Scientist: The target is an ABM domain-containing protein from Actinomycetes: MSYVLRAEWTIGEGHTDTVLKALAELGPLSRREPGNKIYQPYQAPDRPDVIHIFEVYEDESAFQAHIDSDHYQRLVIGTVAPLLVDRQRAVFHTLDL

The starting antibody Fv, numbered sequentially along each chain, is: VH: DVQLQESGPSLVKPSQTLSLTCSVTGDSISKGRWSWIRKFPGNRLEYMGYVYSKRHTNYNPSLKSRISITRDTSKNQYYLDLNSVTTEDTATYYCANPGGEYWGQGTLVTVSA VL: DIVLTQSPATLSVTPGNSVSLSCRASQSIEGYLHWYQQKSHESPRLLIKATRFLESGIPSRFSGSGSGTDFTLSINSVETEDFGMYFCQQFFDFIITFGGGTKLEIK

The two are predicted to dock like this:
């Protein structure tokens, strides 16, 4: 069983390029975390201001390590969050089928 | 080079509506969350709310029945309306940009008979 | 609904000494916390964003730390220009709140 996050960021007008730049740094750093299995931002072509992030971790403690990391604190909390109109996060577990 | 400037009356009578304007230069108010904050006598700060668009406003629950924050992007101004004021609404009112890096000078509004 | 409790309410210090100011959240705010300074007759000034990232132009004697519910603003070797009010502010929830403030004054 793996710990799954789906994040959704609604970006304030005019800030999409700044958020995408932050994600370009954040993505590789997140994927290098020992407990990360997947870190994939994505968007709908007709809604570029809404970013979705699909994340898979070994367990909840691995996700906690992600949010405690320097790159999360600097890039997500310090850079992205002030530019968002809305943010949502939901937790799921993989089905071992 | 963002600058914000509050304007409006310095004296309002109880039960009236307090109306303030924030004029912004150096950035567009069509982008991000533009805020109102107030400081009471005794140095307590209260976040009042923000406007982002007609559909995206957010207000402090303690004020929600009395507050409205609106904008006029053609003038690059946004506004605070606080209805049914009492002497407890006496405070210095600030406007601030997204992120909180830039604040106006603040305007003291006194509510008194 | 997230309450920020700052302590102490007043902190007296001799210039040159170091201090730490506390901000405690009523629930986890992860690292979604800003620190502001406000001197008499001035607007609040953003010092530190996101718990630990110093704003441009802020002296390096200021630093921030913490996560979850317990946060600290540290001032190494306080200078006379540092006296005034300090506020923490959380932005984890859409209902943004401030702490009650700590007054830093000369001993």
């Amino acid at each position: 069983m793996s710990y799954v996050l789906r994040a959704e960021w609604t970006i304030g007008e005019g800030h999409t390029d700044t958020v995408l730049k932050a994600l370009a740094e954040l993505g590789p750093l997140s994927r290098r975390e020992p407990g990360n299995k997947i870190y994939q931002p994505y968007q709908a072509p007709d809604r570029p201001d809404v970013i979705h992030i699909f994340e898979v971790y070994e367990d909840e403690s691995a996700f906690q390590a992600h949010i405690d990391s320097d790159h999360y604190q600097r890039l997500v909390i310090g850079t992205v969050a002030p530019l968002l109109v809305d943010r949502q996060r939901a937790v799921f577990h993989t089905l071992d089928l | 080079d963002v600058q914000l400037q509050e304007s409006g009356p310095s004296l309002v009578k109880p039960s009236q509506t307090l109306s303030l304007t924030c004029s912004v230069t150096g950035d567009s108010i069509s982008k991000g969350r533009w805020s109102w904050i107030r400081k009471f006598p005794g140095n307590r700060l209260e976040y009042m709310g923000y406007v982002y668009s007609k559909r995206h406003t957010n207000y402090n629950p303690s004020l929600k029945s009395r507050i409205s924050i609106t904008r006029d992007t053609s003038k690059n101004q946004y506004y605070l309306d606080l209805n049914s004021v009492t002497t407890e609404d006496t405070a210095t009112y600030y406007c601030a940009n997204p992120g909180g890096e830039y604040w106006g000078q603040g305007t003291l509004v006194t509510v008194s008979a | 609904d997230i309450v920020l409790t700052q302590s102490p309410a007043t902190l007296s210090v001799t210039p040159g000494n170091s201090v730490s100011l506390s901000c405690r959240a009523s629930q986890s705010i992860e690292g979604y916390l800003h620190w502001y300074q406000q001197k008499s007759h001035e607007s609040p000034r953003l010092l530190i964003k996101a718990t630990r990232f110093l704003e441009s132009g802020i002296p390096s004697r200021f630093s921030g730390s913490g996560s979850g519910t317990d946060f600290t603003l540290s001032i190494n070797s306080v200078e006379t220009e540092d006296f005034g009010m300090y506020f923490c502010q959380q932005f984890f929830d859409f209902i943004i709140t401030f702490g009650g403030g700590t007054k830093l004054e000369i001993k």

Where does it sit?

Colleague: VL faces the target's helical stretch from Ile67 to Leu83 and the strand from Val85 to Arg89. VH meets that strand and the loop around Glu13. Every structure and outcome here is computed, not measured.

Scientist: The first step pairs VH S30I with VL R52S. Ser30 grazes target Glu13, and Arg52 forms a salt bridge with target Asp70. Is the variant predicted to be less sticky?

Colleague: Yes, less sticky, so both mutations are dropped. No reliable pose emerges. Serine cannot replace the charge pairing with Asp70, a plausible cost, though S30I may contribute.

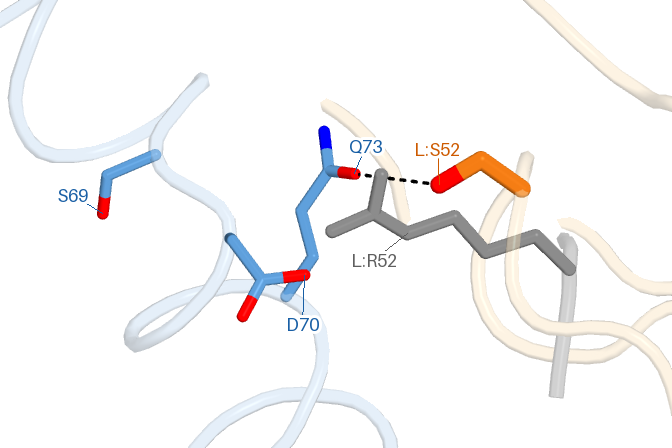
VL R52S near target Ser69, Asp70 and Gln73, with the old side chain gray, the new one orange and target residues blue. Throughout, dashed lines are the polar contacts of just the one model drawn; the description keeps to bonds found in a majority of the models.

Scientist: VL Gly31 lightly touches target Gln73 and Ile77. Is G31P expected to enhance or reduce affinity?

Colleague: Expected to reduce it sharply, with no dependable pose. Proline restricts the backbone, and this loop may need glycine's freedom to place its neighbours against the target.

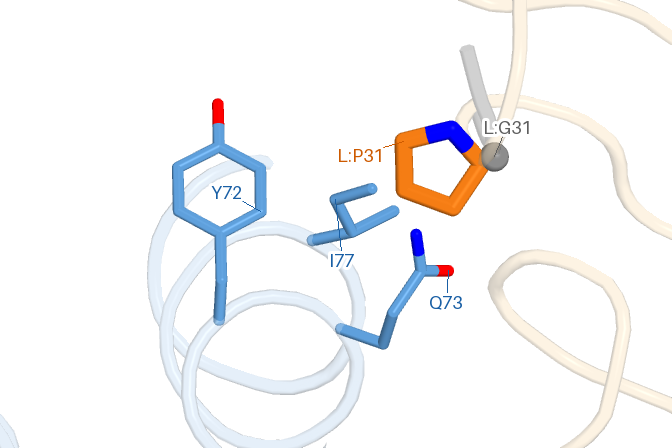
VL G31P laid onto the earlier pose, with target Tyr72, Gln73 and Ile77.

Scientist: I only have budget for variants that improve binding. Does VH S53N with VL E55M qualify? Neither original residue steadily contacts the target.

Colleague: It qualifies; predicted binding goes up, making this the running best. The new residues make no steady contact either, so contacts don't explain the gain.

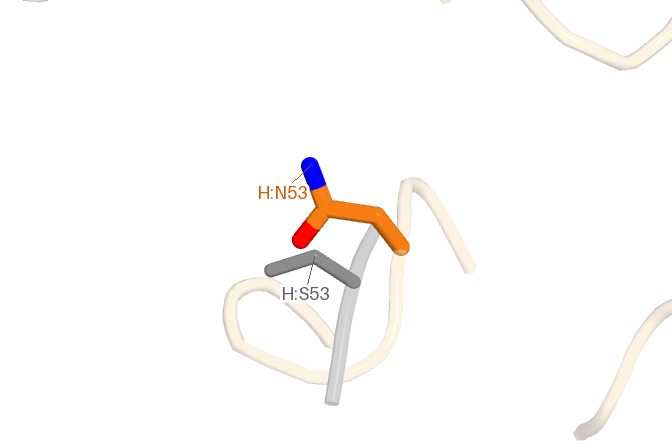
VH S53N, with no target residue close enough to draw.

Scientist: VL Asp93 only brushes target Arg87. Does D93E make the binder less sticky?

Colleague: No, it is modelled as much stickier, and D93E is kept. Glu93 still only brushes Arg87, but VH contacts shift. VH Lys31 now packs on target Glu13, and VH Arg33 on Val85. VH Arg33 loses a hydrogen bond to the target's Ala81 backbone, while VH Tyr52 loses one to the Gly12 backbone and its packing on Glu13. The benefit may be indirect.

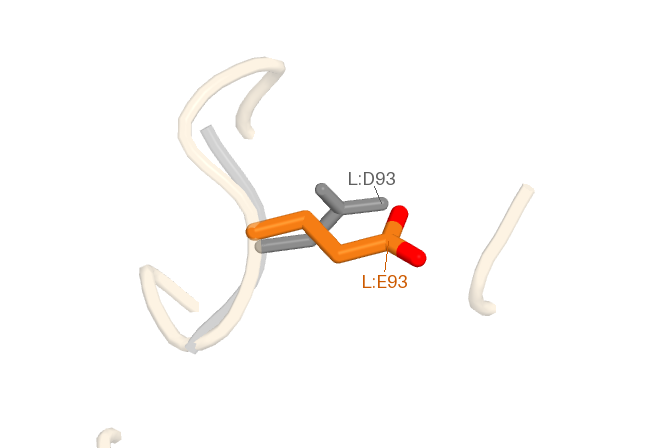
VL D93E, with no target residue within drawing range.

Scientist: Next come VH K31S and P98S. Lys31 lies against target Glu13 and makes a backbone hydrogen bond to His15; Pro98 grazes target Pro82. Enhancing or reducing?

Colleague: Expected to be strongly reducing. Ser31 hardly reaches Glu13 and loses the His15 bond, and Ser98 has no steady contact. VH Tyr52 gains packing on target Glu13, and VL Phe94 on Leu84, without rescuing it. Long, positive lysine probably suits the acidic Glu13, but losing proline's rigidity could also matter.

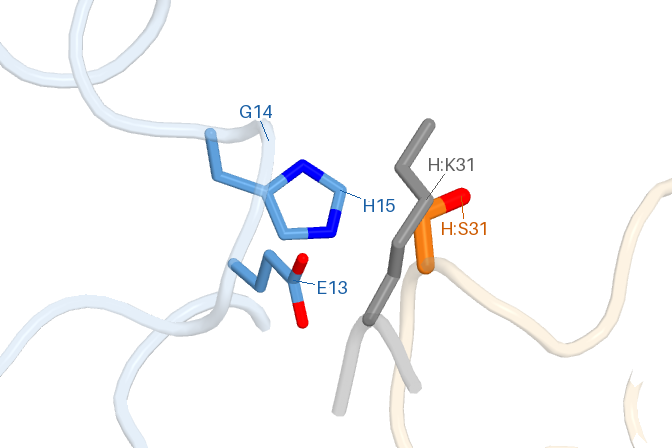
VH K31S beside target Glu13, Gly14 and His15.

Scientist: VH Tyr52 hydrogen-bonds to the target's Glu13 backbone and rests on Val85. Does Y52M earn a place in my budget?

Colleague: It doesn't; predicted binding falls steeply. Met52 packs on target Gly12 and Val85 but lacks the hydrogen bond. Hydrophobic contact alone seems a poor substitute for a rigid ring carrying a hydroxyl.

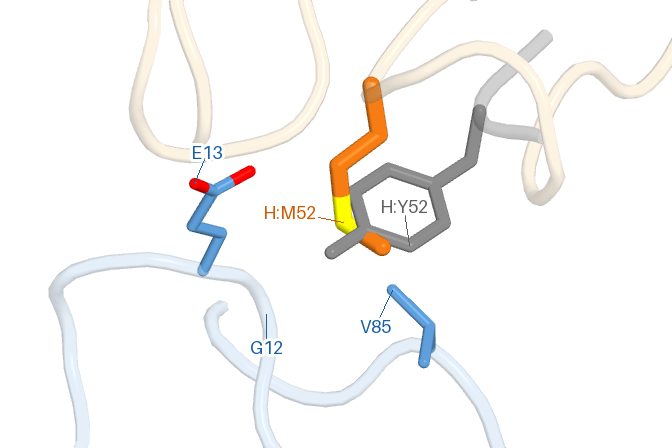
VH Y52M with target Gly12, Glu13 and Val85.

Scientist: VL Phe91 packs on target Ile77, and its backbone hydrogen-bonds to Arg87. Is F91I less sticky?

Colleague: Yes, far less in the prediction. Ile91 only skims target Ile77, Ala81 and Arg87, and VH Lys31 stops packing on Glu13. Isoleucine branches close to the backbone, which may make it an awkward fit here.

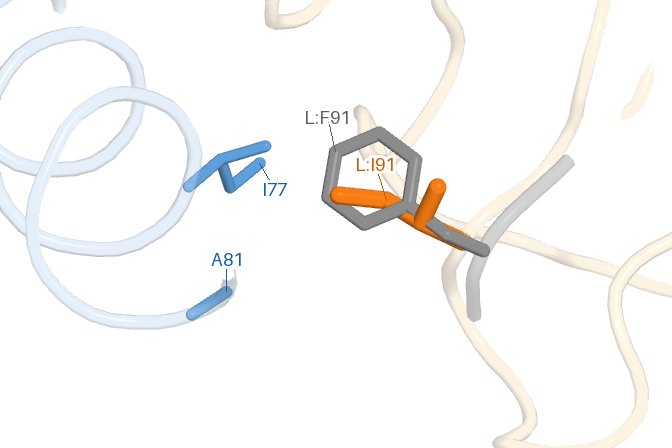
VL F91I near target Ile77 and Ala81.

Scientist: What about VH G32S with VL F92P? Gly32 grazes target Val85, and Phe92 makes a backbone hydrogen bond to target Arg87. Which way does affinity go?

Colleague: It is expected to drop heavily. Neither new residue holds a steady contact, and VL Phe91 also loses its bond to Arg87, although VL Tyr32 gains one and VL Glu93 packs there. I suspect proline distorts the loop that presents those backbone groups, but G32S isn't separately excluded.

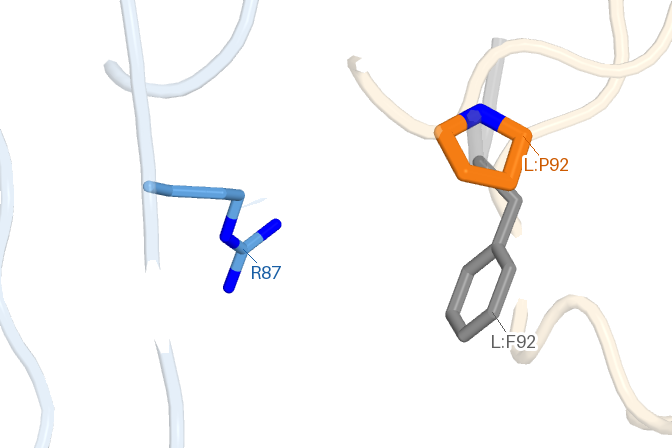
VL F92P next to target Arg87.

Scientist: Now VH G32W, VL F53W and VL F91L together. Gly32 grazes target Val85, Phe53 lies on Gln73 and Arg74, and Phe91 contacts Ile77 and Arg87. Do they qualify?

Colleague: They don't; predicted binding is about flat, so none is kept. Trp32 packs on target His15 and Leu83, Trp53 extends the old contacts to Asp70, and VL Phe94 reaches Leu84. Leu91 keeps the backbone bond to Arg87 but loses the Ile77 packing. Gains and losses may cancel.

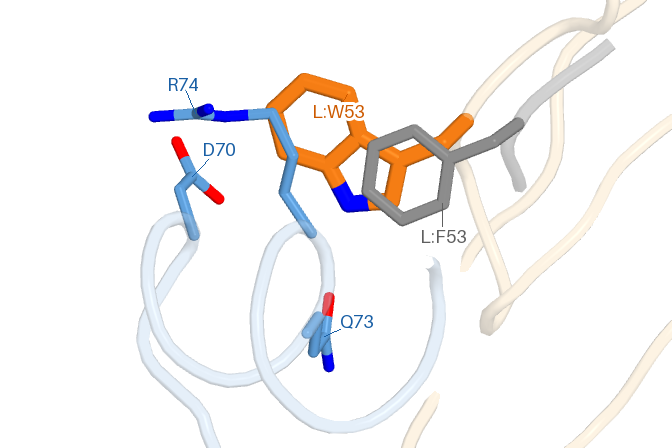
VL F53W with target Asp70, Gln73 and Arg74.

Scientist: VL Phe94 lies along target Val85, Asp86 and Arg87. Does F94L cost any stickiness?

Colleague: No, it is computed to be about equally sticky, and the running best keeps Phe94. Leu94 packs only on Asp86, suggesting that the ring's wider coverage is dispensable.

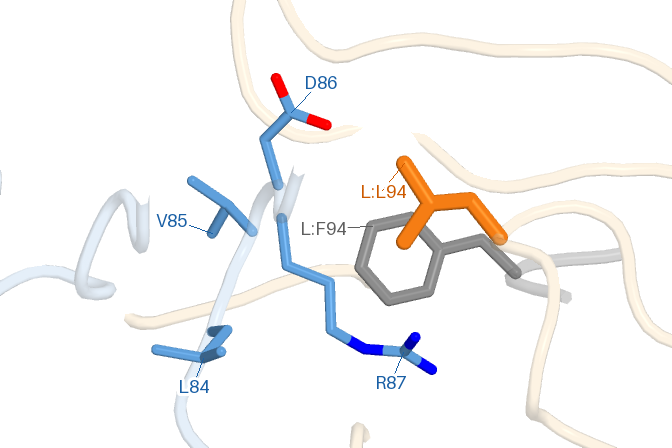
VL F94L along target Leu84, Val85, Asp86 and Arg87.

Scientist: Take VH R33N with VL E30I. Arg33 hydrogen-bonds to the target's Leu84 backbone and packs on Val85. Glu30 packs on target Ile67 and forms a salt bridge with Arg89. Enhancing or reducing?

Colleague: Expected to be markedly reducing. Asn33 retains arginine's contacts and Ile30 still meets Ile67, but the salt bridge disappears, as does VH His56's packing on target Val85. Leaving Arg89 without its acidic partner is a likely cost, though the mutations aren't separated.

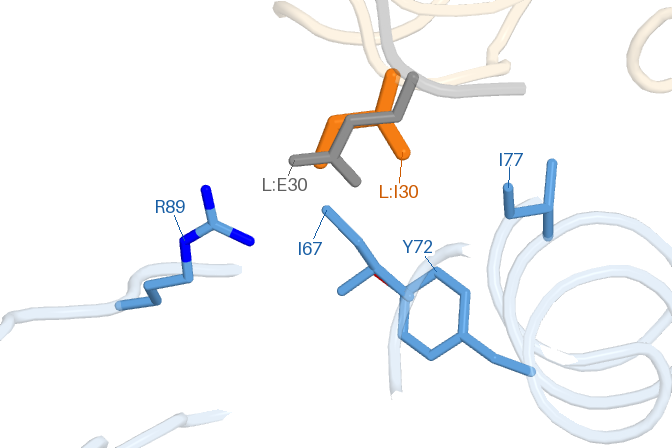
VL E30I among target Ile67, Tyr72, Ile77 and Arg89.

Scientist: Would VL G31Y with Y32Q be worth funding? Gly31 brushes target Ile77, while Tyr32 hydrogen-bonds to target Tyr72 and packs on Ile77, Ala81 and Arg87.

Colleague: No; predicted binding goes far down, and the pose becomes uncertain. Glutamine can hydrogen-bond but lacks the ring's broad surface, and a bulky residue replacing Gly31 may crowd the helix. Either could be responsible.

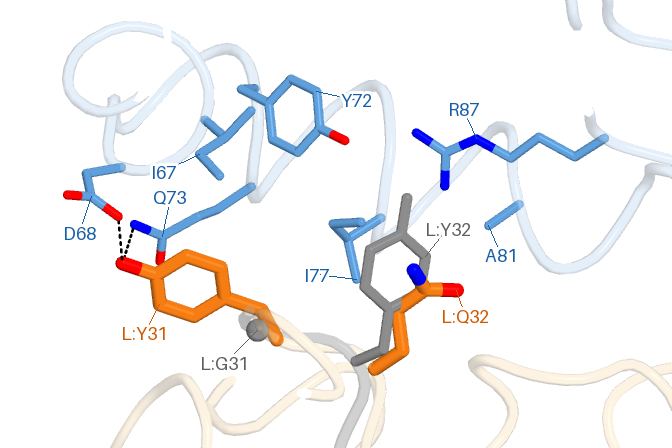
VL Y32Q and G31Y with target residues including Tyr72, Ile77, Ala81 and Arg87.

Scientist: Consider VH Y52F with VL E30M. Tyr52 contacts the target's Glu13 backbone and Val85; Glu30 contacts Ile67 and Arg89. Less sticky?

Colleague: Yes, predicted to be much less sticky, without a trustworthy pose. Phenylalanine lacks the hydroxyl and methionine the charge. That fits the earlier losses at both positions without showing which matters more.

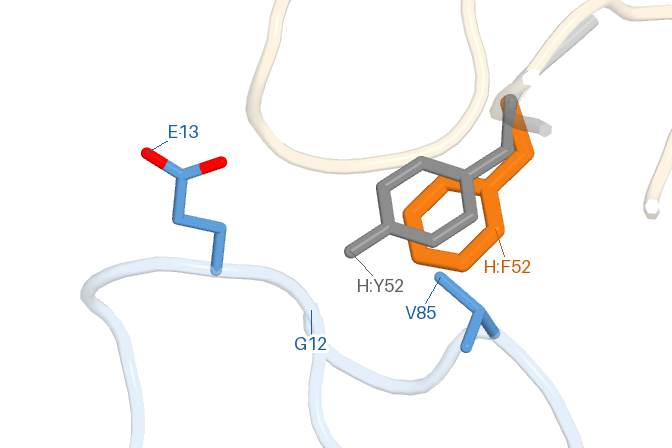
VH Y52F laid onto the earlier pose, with target Gly12, Glu13 and Val85.

Scientist: In the running best, VH Ser30 hydrogen-bonds to target Glu13, and VL Phe94 covers Val85 through Arg87. What is expected of VH S30Y with VL F94Y?

Colleague: A large reduction in affinity. Tyr30 packs on Glu13 without the hydrogen bond, Tyr94 has no steady contact, and VH His56 loses its packing on Val85. Serine's short reach may suit Glu13, or the added hydroxyl may displace the VL ring.

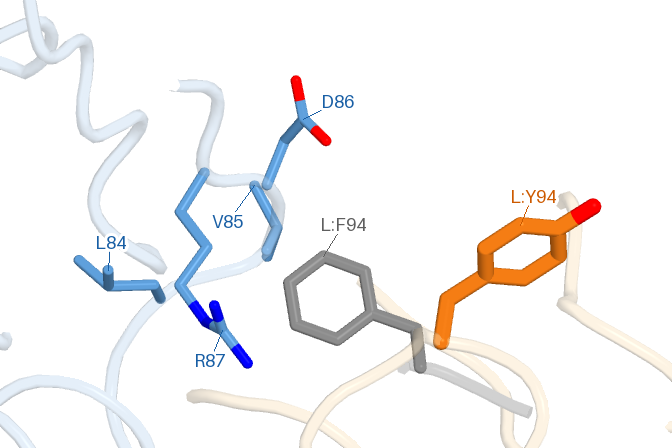
VL F94Y by target Leu84, Val85, Asp86 and Arg87.

Scientist: Does VH S30N with VL F53E make the budget? Ser30 has that bond to target Glu13, and Phe53 rests on target Gln73 and Arg74.

Colleague: It doesn't; computed binding drops substantially. Asn30 hardly touches Glu13, and Glu53 hardly touches Arg74. VL Arg52 trades its Asp70 salt bridge for a bond to the target's Asp68 backbone. VL Ser67 also bonds to Asp68 and VL Phe94 reaches Leu84, while VH Lys31 and Arg33 lose their packing. An opposite charge near Arg74 apparently cannot offset this rearrangement.

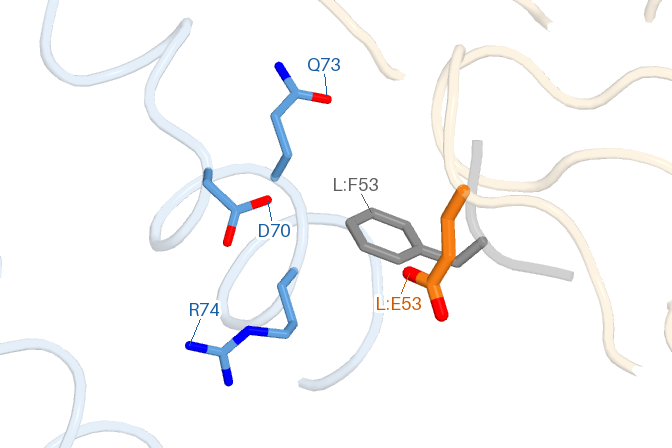
VL F53E facing target Asp70, Gln73 and Arg74.

Scientist: And VL F53N alone, replacing that ring on target Gln73 and Arg74? Less sticky?

Colleague: Yes, far less, as modelled. Asn53 barely reaches either. Those polar target residues have hydrocarbon stems that probably favor a broad ring, consistent with tryptophan keeping the packing and glutamate losing it.

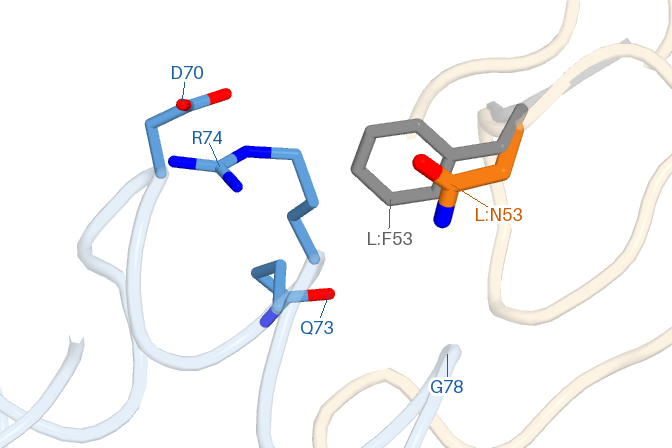
VL F53N with target Asp70, Gln73, Arg74 and Gly78.

Scientist: VH Gly32 grazes target Val85, and VH Glu101 has no steady contact. Is G32H with E101D enhancing or reducing?

Colleague: Expected to be enhancing, and both join the running best. His32 just brushes target His15, Asp101 makes no steady contact, and VL Phe94 gains packing on Leu84. That packing also appears in losing variants, so the contacts offer little explanation.

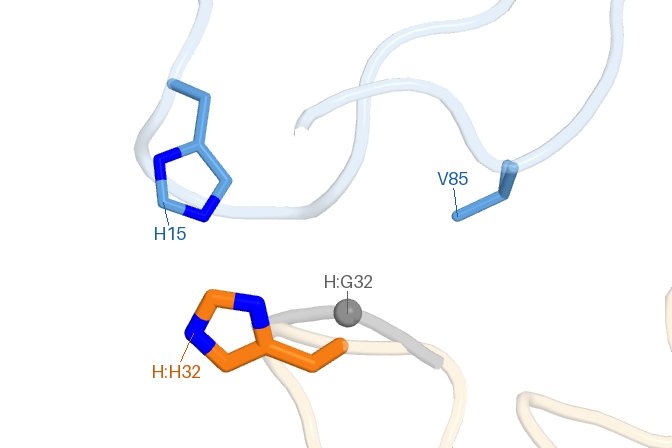
VH G32H near target His15 and Val85.

Scientist: VH Trp34, VH Asn58 and VL Ile96 all lack steady target contacts. Do W34R, N58K and I96A together qualify?

Colleague: They qualify; predicted binding rises, and all are kept. None gains a steady contact itself, but VH Tyr52 now packs on target Gly12, and VL framework Lys49 on target Gly78. The Fv may settle slightly differently, though no single mutation can take the credit.

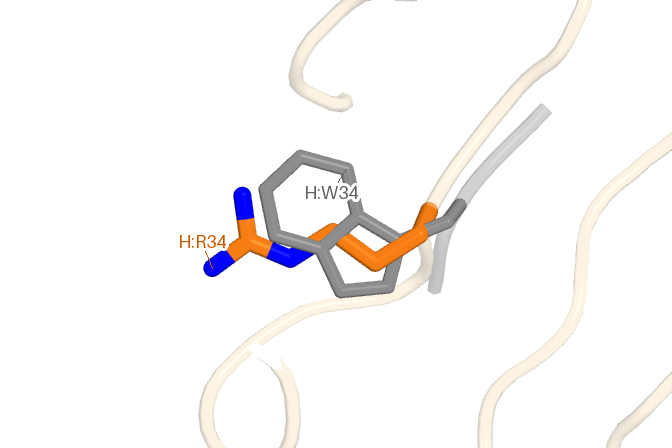
VH W34R, with no target residue near enough to show.

Scientist: Which design is best overall?

Colleague: That last one, with a confidently modelled interface and far better predicted binding than the start. It carries VH G32H, W34R, S53N, N58K and E101D, plus VL E55M, D93E and I96A: VH: DVQLQESGPSLVKPSQTLSLTCSVTGDSISKHRRSWIRKFPGNRLEYMGYVYNKRHTKYNPSLKSRISITRDTSKNQYYLDLNSVTTEDTATYYCANPGGDYWGQGTLVTVSA VL: DIVLTQSPATLSVTPGNSVSLSCRASQSIEGYLHWYQQKSHESPRLLIKATRFLMSGIPSRFSGSGSGTDFTLSINSVETEDFGMYFCQQFFEFIATFGGGTKLEIK

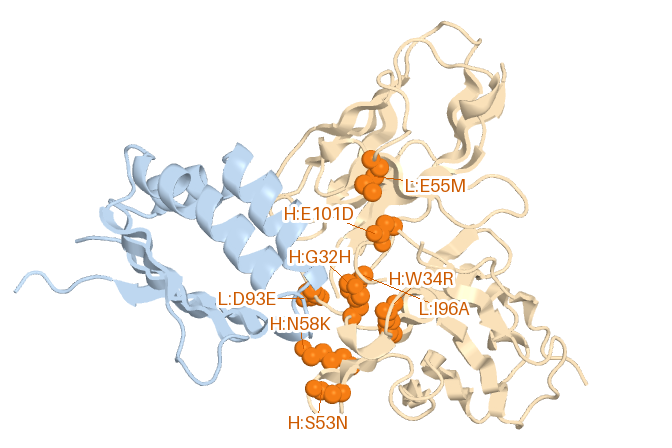
The final complex, with the target pale blue, the binder pale orange and side chains that differ from the start as orange spheres.

Scientist: So what does this target want?

Colleague: On the target's helical face, the predictions favor rings: VL Tyr32 and Phe91 against Ile77, and VL Phe53 across Gln73 and Arg74. They favor opposite charges too, VL Glu30 for target Arg89 and VL Arg52 for Asp70, although neither is changed alone.

Along the target's strand, VL Phe92 offers a backbone bond to Arg87, VH Arg33 bonds to Leu84, and VL position 94 accepts phenylalanine or leucine. At the Glu13 loop, the predictions favor VH Tyr52 with its hydroxyl, supported by VH Ser30 and Lys31.

They disfavor proline at VL 31 and probably 92, isoleucine at VL 91, smaller polar replacements for the rings, and removing the salt bridges. The predicted gains all come from positions with little or no direct contact, which argues for preserving the main contacts and varying their surroundings.